Biochemist: The target is a cyanobacterial VapC family toxin from a type II toxin-antitoxin system, possibly just one domain of it: MNVYVVDTHALAWFIGEDSRLSLQAEKILKGGELGTTQVLVPTLVLAEITHLVQKKRINVGIETVIERIDQSNGFTIIAFDFPILKAMLELPDCWDIHDRIIAATSLYYQAVLITRDNILRSYKNLNTIWD

The starting binder is a nanobody: DVQLVESGGGLVQPGGSLRLSCAASGRTFRRLAMGWFRQAPGKEREFVVAIDITGKTYDAVSLEGRFTISRDNAKNTVYLQINSLRPEDTAVYYCASSSKLKPKNYSKESEYDYWGQGTLVTVSS

Numbering runs sequentially along each chain, with no antibody scheme. How does the binder sit?

Structural biologist: All the structures and outcomes here are computed predictions, unchecked by experiment. In CDR1, binder Arg27, Arg30 and Arg31 meet target Val3, Tyr108, Tyr109 and Gln110, while the binder's framework Asn73 hydrogen-bonds to Tyr108. In CDR2, Ile53 rests against target Ile78. In CDR3, Ser99 and Leu101 make backbone hydrogen bonds to target Gln38, and Lys102 reaches the target's stretch from Ser72 to Phe75.

Biochemist: Binder Thr54 only grazes the target strand of Thr76, Ile77 and Ile78. Is predicted binding preserved with Thr54 to Tyr?

Structural biologist: No, it's greatly reduced, and the binder can no longer be placed reliably. There may be too little room beside that strand for an aromatic ring.

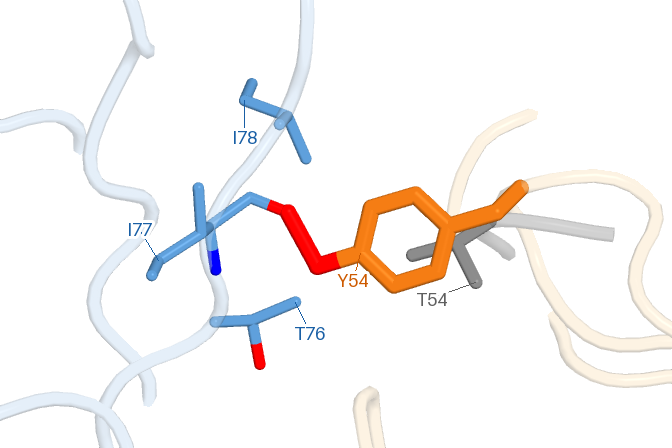
Thr54 to Tyr beside target Thr76, Ile77 and Ile78, with the old side chain gray, the new one orange and target residues blue. These views use one predicted model apiece and draw its polar contacts as dashes; a bond that most other predictions lack is treated as absent in the text.

Biochemist: Binder Lys102 hydrogen-bonds to the backbone of target Ser72 and Phe75 and lies against target Asn73. With Lys102 to Thr, is predicted binding up, down or flat?

Structural biologist: Far down, with no dependable pose. Lysine carries a positive amino group on a long arm, well suited to backbone carbonyls, and threonine probably cannot reach them.

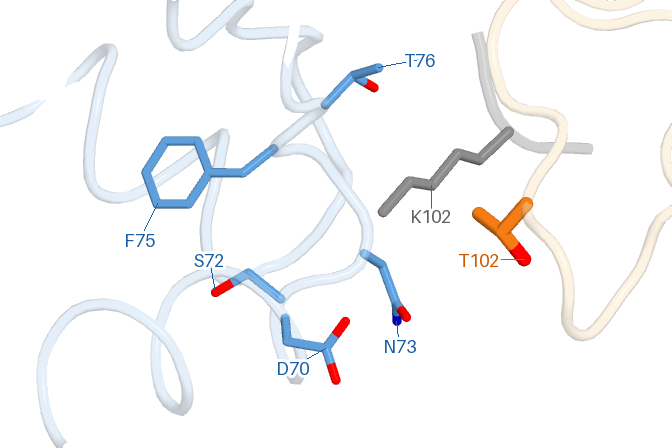
Lys102 to Thr, with target Asp70, Ser72, Asn73, Phe75 and Thr76.

Biochemist: Binder Arg27 leans on target Gln110. Does predicted binding go down after Arg27 to Lys?

Structural biologist: No, it stays about level. Lys27 makes a backbone hydrogen bond to Gln110, so one long, positive residue seems to serve as well as the other. The starting design remains the current lead.

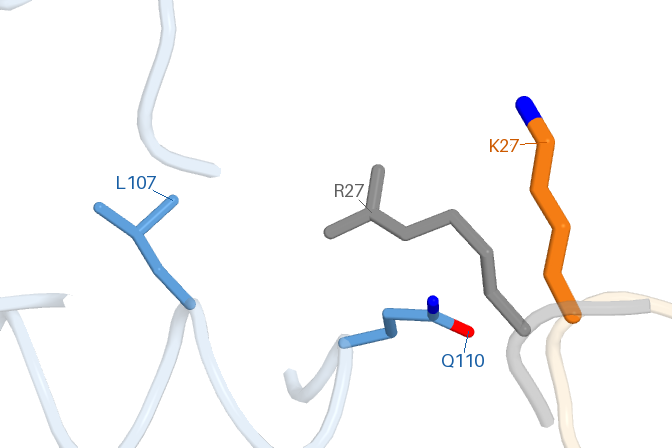
Arg27 to Lys, with target Leu107 and Gln110.

Biochemist: One variant combines Arg31 to Gln with Tyr58 to Lys. Binder Arg31 touches target Val3 and Tyr109 and bonds to the Gln110 backbone, while Tyr58 has no lasting target contact. What is the expected outcome?

Structural biologist: Probably improved binding, and this becomes the current lead, with both changes. Gln31 still touches Val3 and hydrogen-bonds to the backbone of both Tyr109 and Gln110, which a compact amide may fit better. Lys58 makes no lasting contact either, but neither change is tested alone, so the credit can't be assigned.

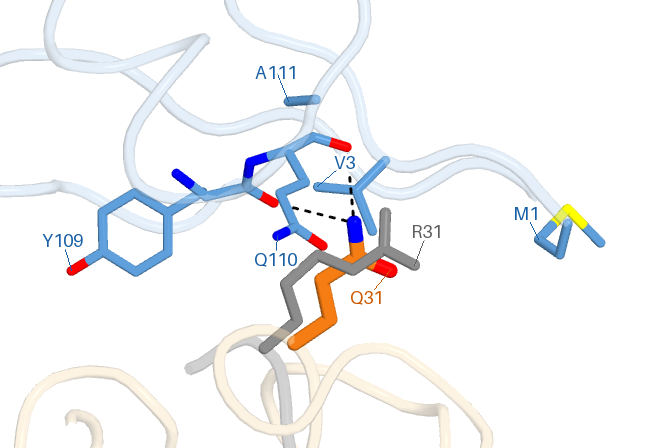
Arg31 to Gln, with target Met1, Val3, Tyr109, Gln110 and Ala111.

Biochemist: Binder Ser99 makes a backbone hydrogen bond to target Gln38. Is the Ser99 to Arg variant predicted to bind less or more tightly than the current lead?

Structural biologist: About equally, so Ser99 stays. Arg99 keeps the same bond, and a main-chain interaction plausibly depends little on the side chain.

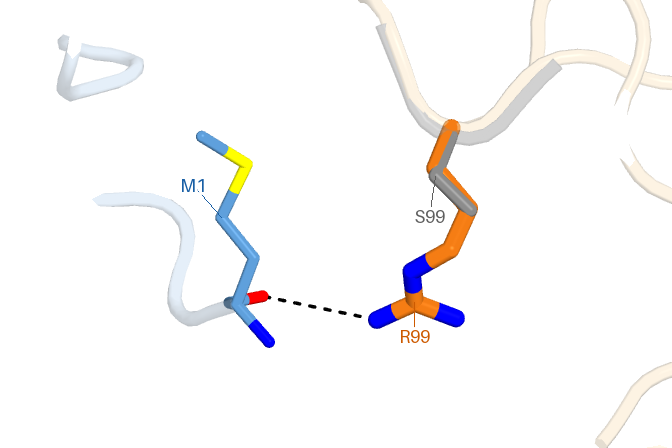
Ser99 to Arg, with target Met1.

Biochemist: In the current lead, binder Arg27 just brushes target Met1, and Leu101 nestles against target Val3, Gln38 and Leu40, with its backbone bond to Gln38. Is predicted binding preserved with Arg27 to Tyr plus Leu101 to Tyr?

Structural biologist: No, it falls sharply, and no trustworthy pose emerges. A ring at 101 might crowd the target strands, but the change at 27 could also be responsible.

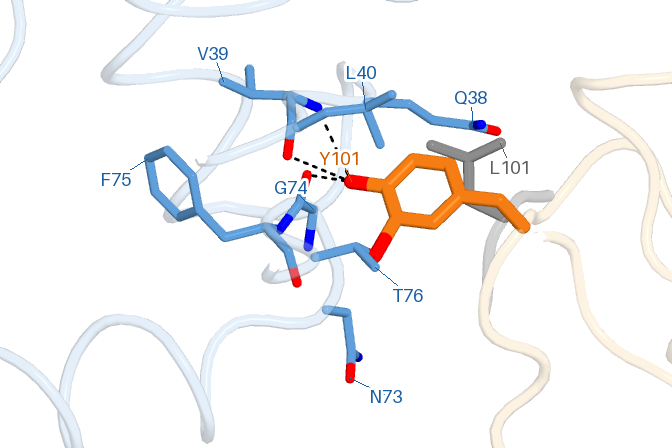
Leu101 to Tyr, with target Gln38, Val39, Leu40 and Asn73 through Thr76.

Biochemist: Now pair Leu101 to Tyr with Lys102 to Tyr. Leu101 sits as before, and Lys102 bonds to the backbone of target Asp70, Ser72 and Phe75. Is the prediction up, down or flat?

Structural biologist: Far down, again without a settled pose. Tyr101 appears in both of these paired variants, which is suggestive, but losing Lys102 could suffice, as it does with threonine.

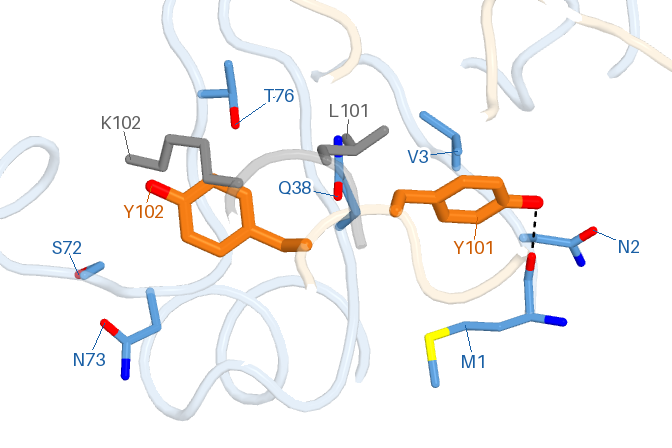
Leu101 to Tyr and Lys102 to Tyr, with target residues including Val3, Gln38, Ser72, Asn73 and Thr76.

Biochemist: Binder Lys100 makes only glancing contact with target Gln38. Does Lys100 to Asn lower predicted binding?

Structural biologist: No, it stays about level, and Lys100 is kept. Asn100 skims Gln38 just as lightly, so neither side chain appears to contribute much.

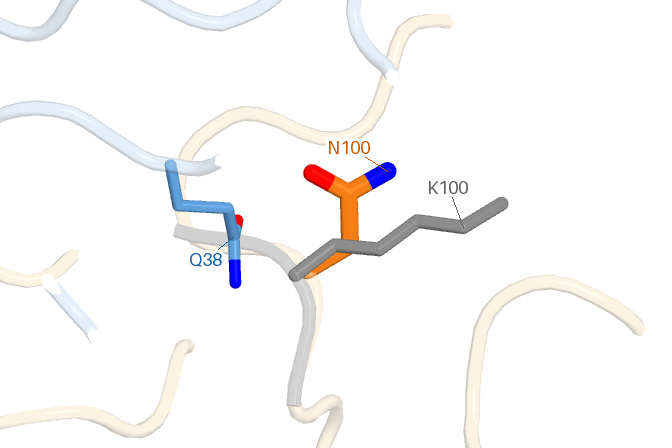
Lys100 to Asn, with target Gln38.

Biochemist: Binder Ile53 rests against target Ile78. What is expected of Ile53 to Leu?

Structural biologist: Probably diminished binding. Leu53 touches both Ile78 and Tyr109, but binder Thr28 loses a hydrogen bond it makes to target Gln110 in the current lead. Moving the side chain's branch point may nudge the binder enough to disturb CDR1.

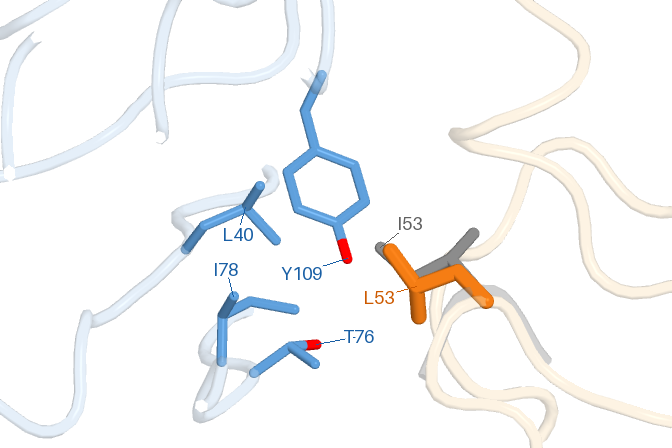
Ile53 to Leu, with target Leu40, Thr76, Ile78 and Tyr109.

Biochemist: Take Ile53 to Pro with Lys104 to Thr. Ile53 has that Ile78 contact, and binder Lys104 lightly touches target Asn73. Is predicted binding weaker or stronger?

Structural biologist: Much weaker. Pro53 leaves Ile78 and only grazes Tyr109, while Thr104 has no persistent target contact. Proline may both remove hydrophobic contact and distort CDR2, though the two changes can't be separated.

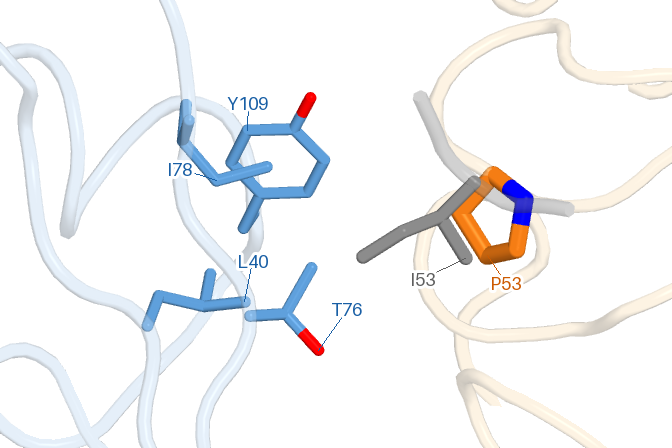
Ile53 to Pro, with target Leu40, Thr76, Ile78 and Tyr109.

Biochemist: Binder Leu101 still lies against target Val3, Gln38 and Leu40. Is predicted binding preserved with Leu101 to Asn?

Structural biologist: Preserved and improved, making this the current lead. Asn101 keeps the backbone bond and its contact with Gln38, but gives up Val3 and Leu40. The contacts don't explain the gain, though they suggest that the leucine's hydrophobic contacts are dispensable.

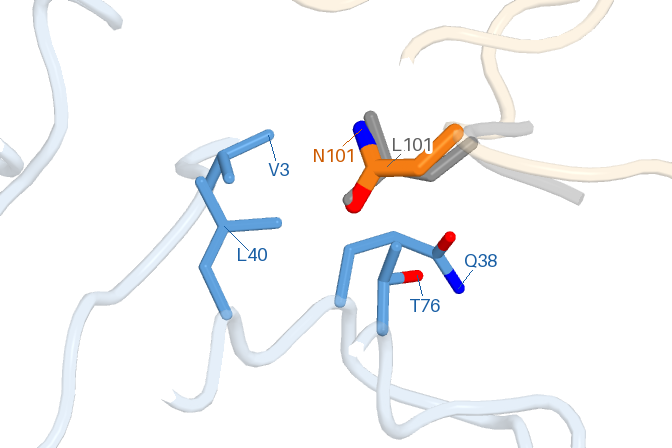
Leu101 to Asn, with target Val3, Gln38, Leu40 and Thr76.

Biochemist: Binder Lys100 still hardly touches target Gln38. With Lys100 to Arg, is predicted binding up, down or flat?

Structural biologist: Up, and Arg100 joins the current lead. It hydrogen-bonds to the backbone of target Gly35 and Asn73. Its long, forked guanidinium group can probably bridge those two loops in a way that neither lysine nor asparagine does.

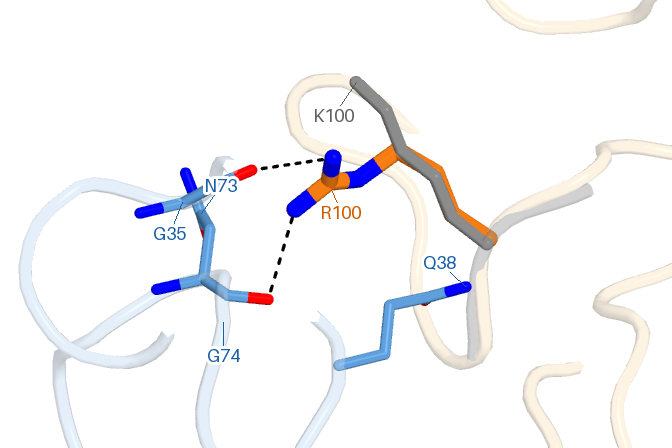
Lys100 to Arg, with target Gly35, Gln38, Asn73 and Gly74.

Biochemist: Binder Ile53 now contacts target Thr76, Ile78 and Tyr109, and Asn101 sits against Gln38 with its backbone bond. Does predicted binding drop with Ile53 to Met plus Asn101 to Thr?

Structural biologist: Yes, steeply. Met53 trades Thr76 and Ile78 for Leu40, keeping Tyr109. Thr101 retains the backbone bond and adds a hydrogen bond to Gln38. Leaving Ile78 is a plausible cause, and every variant replacing Ile53 fares worse, but Thr101 can't be cleared.

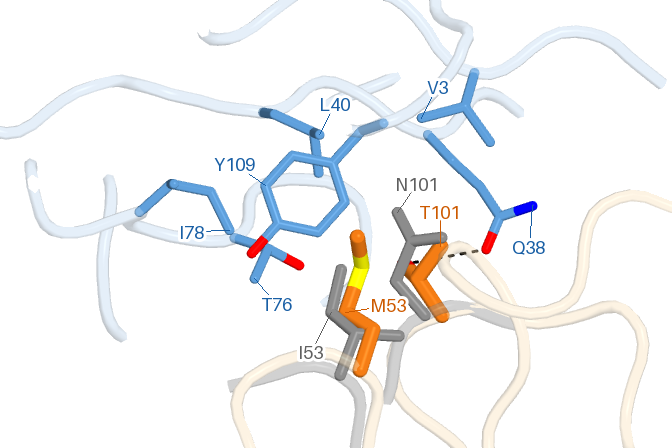
Ile53 to Met and Asn101 to Thr, with target Val3, Gln38, Leu40, Thr76, Ile78 and Tyr109.

Biochemist: Binder Arg30 lies along target Tyr108 and Tyr109 and hydrogen-bonds to the Tyr108 backbone. What is expected of Arg30 to Gly?

Structural biologist: Probably greatly diminished binding, with no reliable pose. Arginine's long, flat-tipped side chain suits aromatic rings. Glycine offers them no side chain and may also loosen CDR1.

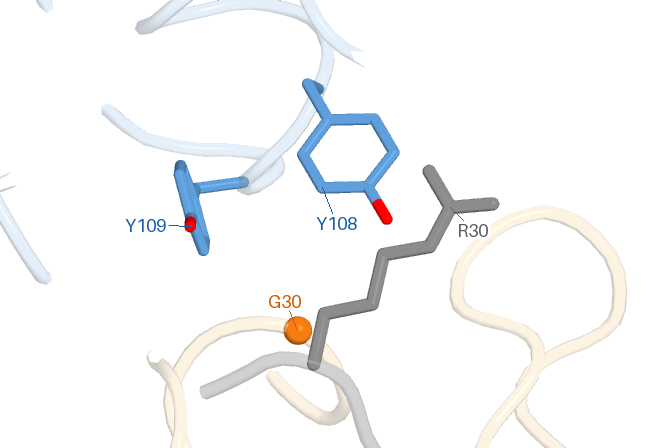
Arg30 to Gly, with target Tyr108 and Tyr109.

Biochemist: And Arg30 to Ser, at those same tyrosines: is it predicted to bind less or more tightly than the current lead?

Structural biologist: Less tightly, though the drop is smaller than with glycine. Ser30 still touches Tyr109, but the Tyr108 interactions are gone, as is the bond from binder Thr28 to target Gln110. A short side chain seems to preserve only part of this anchor.

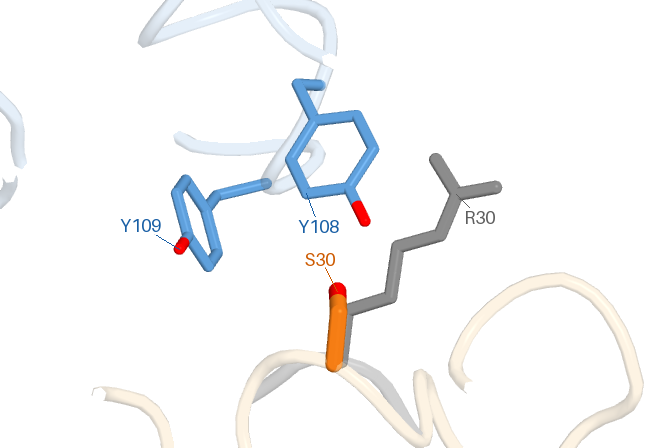
Arg30 to Ser, with target Tyr108 and Tyr109.

Biochemist: Which design comes out best overall?

Structural biologist: The one carrying Arg31 to Gln, Tyr58 to Lys, Leu101 to Asn and Lys100 to Arg. It is predicted to bind far better than the start, with a confidently modelled interface.

Its sequence is: DVQLVESGGGLVQPGGSLRLSCAASGRTFRQLAMGWFRQAPGKEREFVVAIDITGKTKDAVSLEGRFTISRDNAKNTVYLQINSLRPEDTAVYYCASSSRNKPKNYSKESEYDYWGQGTLVTVSS

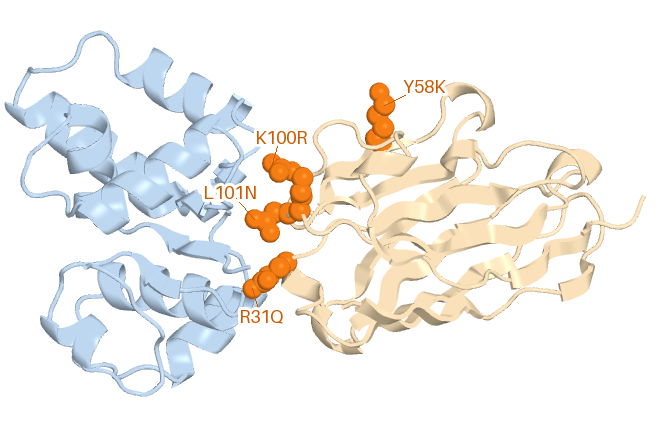
The whole final complex, with the target pale blue, the binder pale orange and side chains that differ from the start as orange spheres.

Biochemist: So what does this target want from a binder?

Structural biologist: The predictions favor hydrogen bonds to its backbone, around a small hydrophobic contact. In CDR1, that means a long Arg30 against the target's helical Tyr108 and Tyr109, with Thr28 bonding to target Gln110 and framework Asn73 to Tyr108. Gln31 fits the neighboring backbone, although it is only tested alongside Lys58. In CDR2, they favor the branched Ile53 against target Ile78.

In CDR3, they favor long, positive donors: Arg100 for the target backbone at Gly35 and Asn73, and Lys102 for that at Ser72 and Phe75. Positions 99 and 101 hold target Gln38 through backbone bonds, with serine or arginine acceptable at 99 and the small, polar asparagine preferred at 101.

They argue against shortening Arg30, replacing Lys102 or Ile53, and putting tyrosine at 54. Tyrosine at 101 is suspect too, though it only appears with other changes.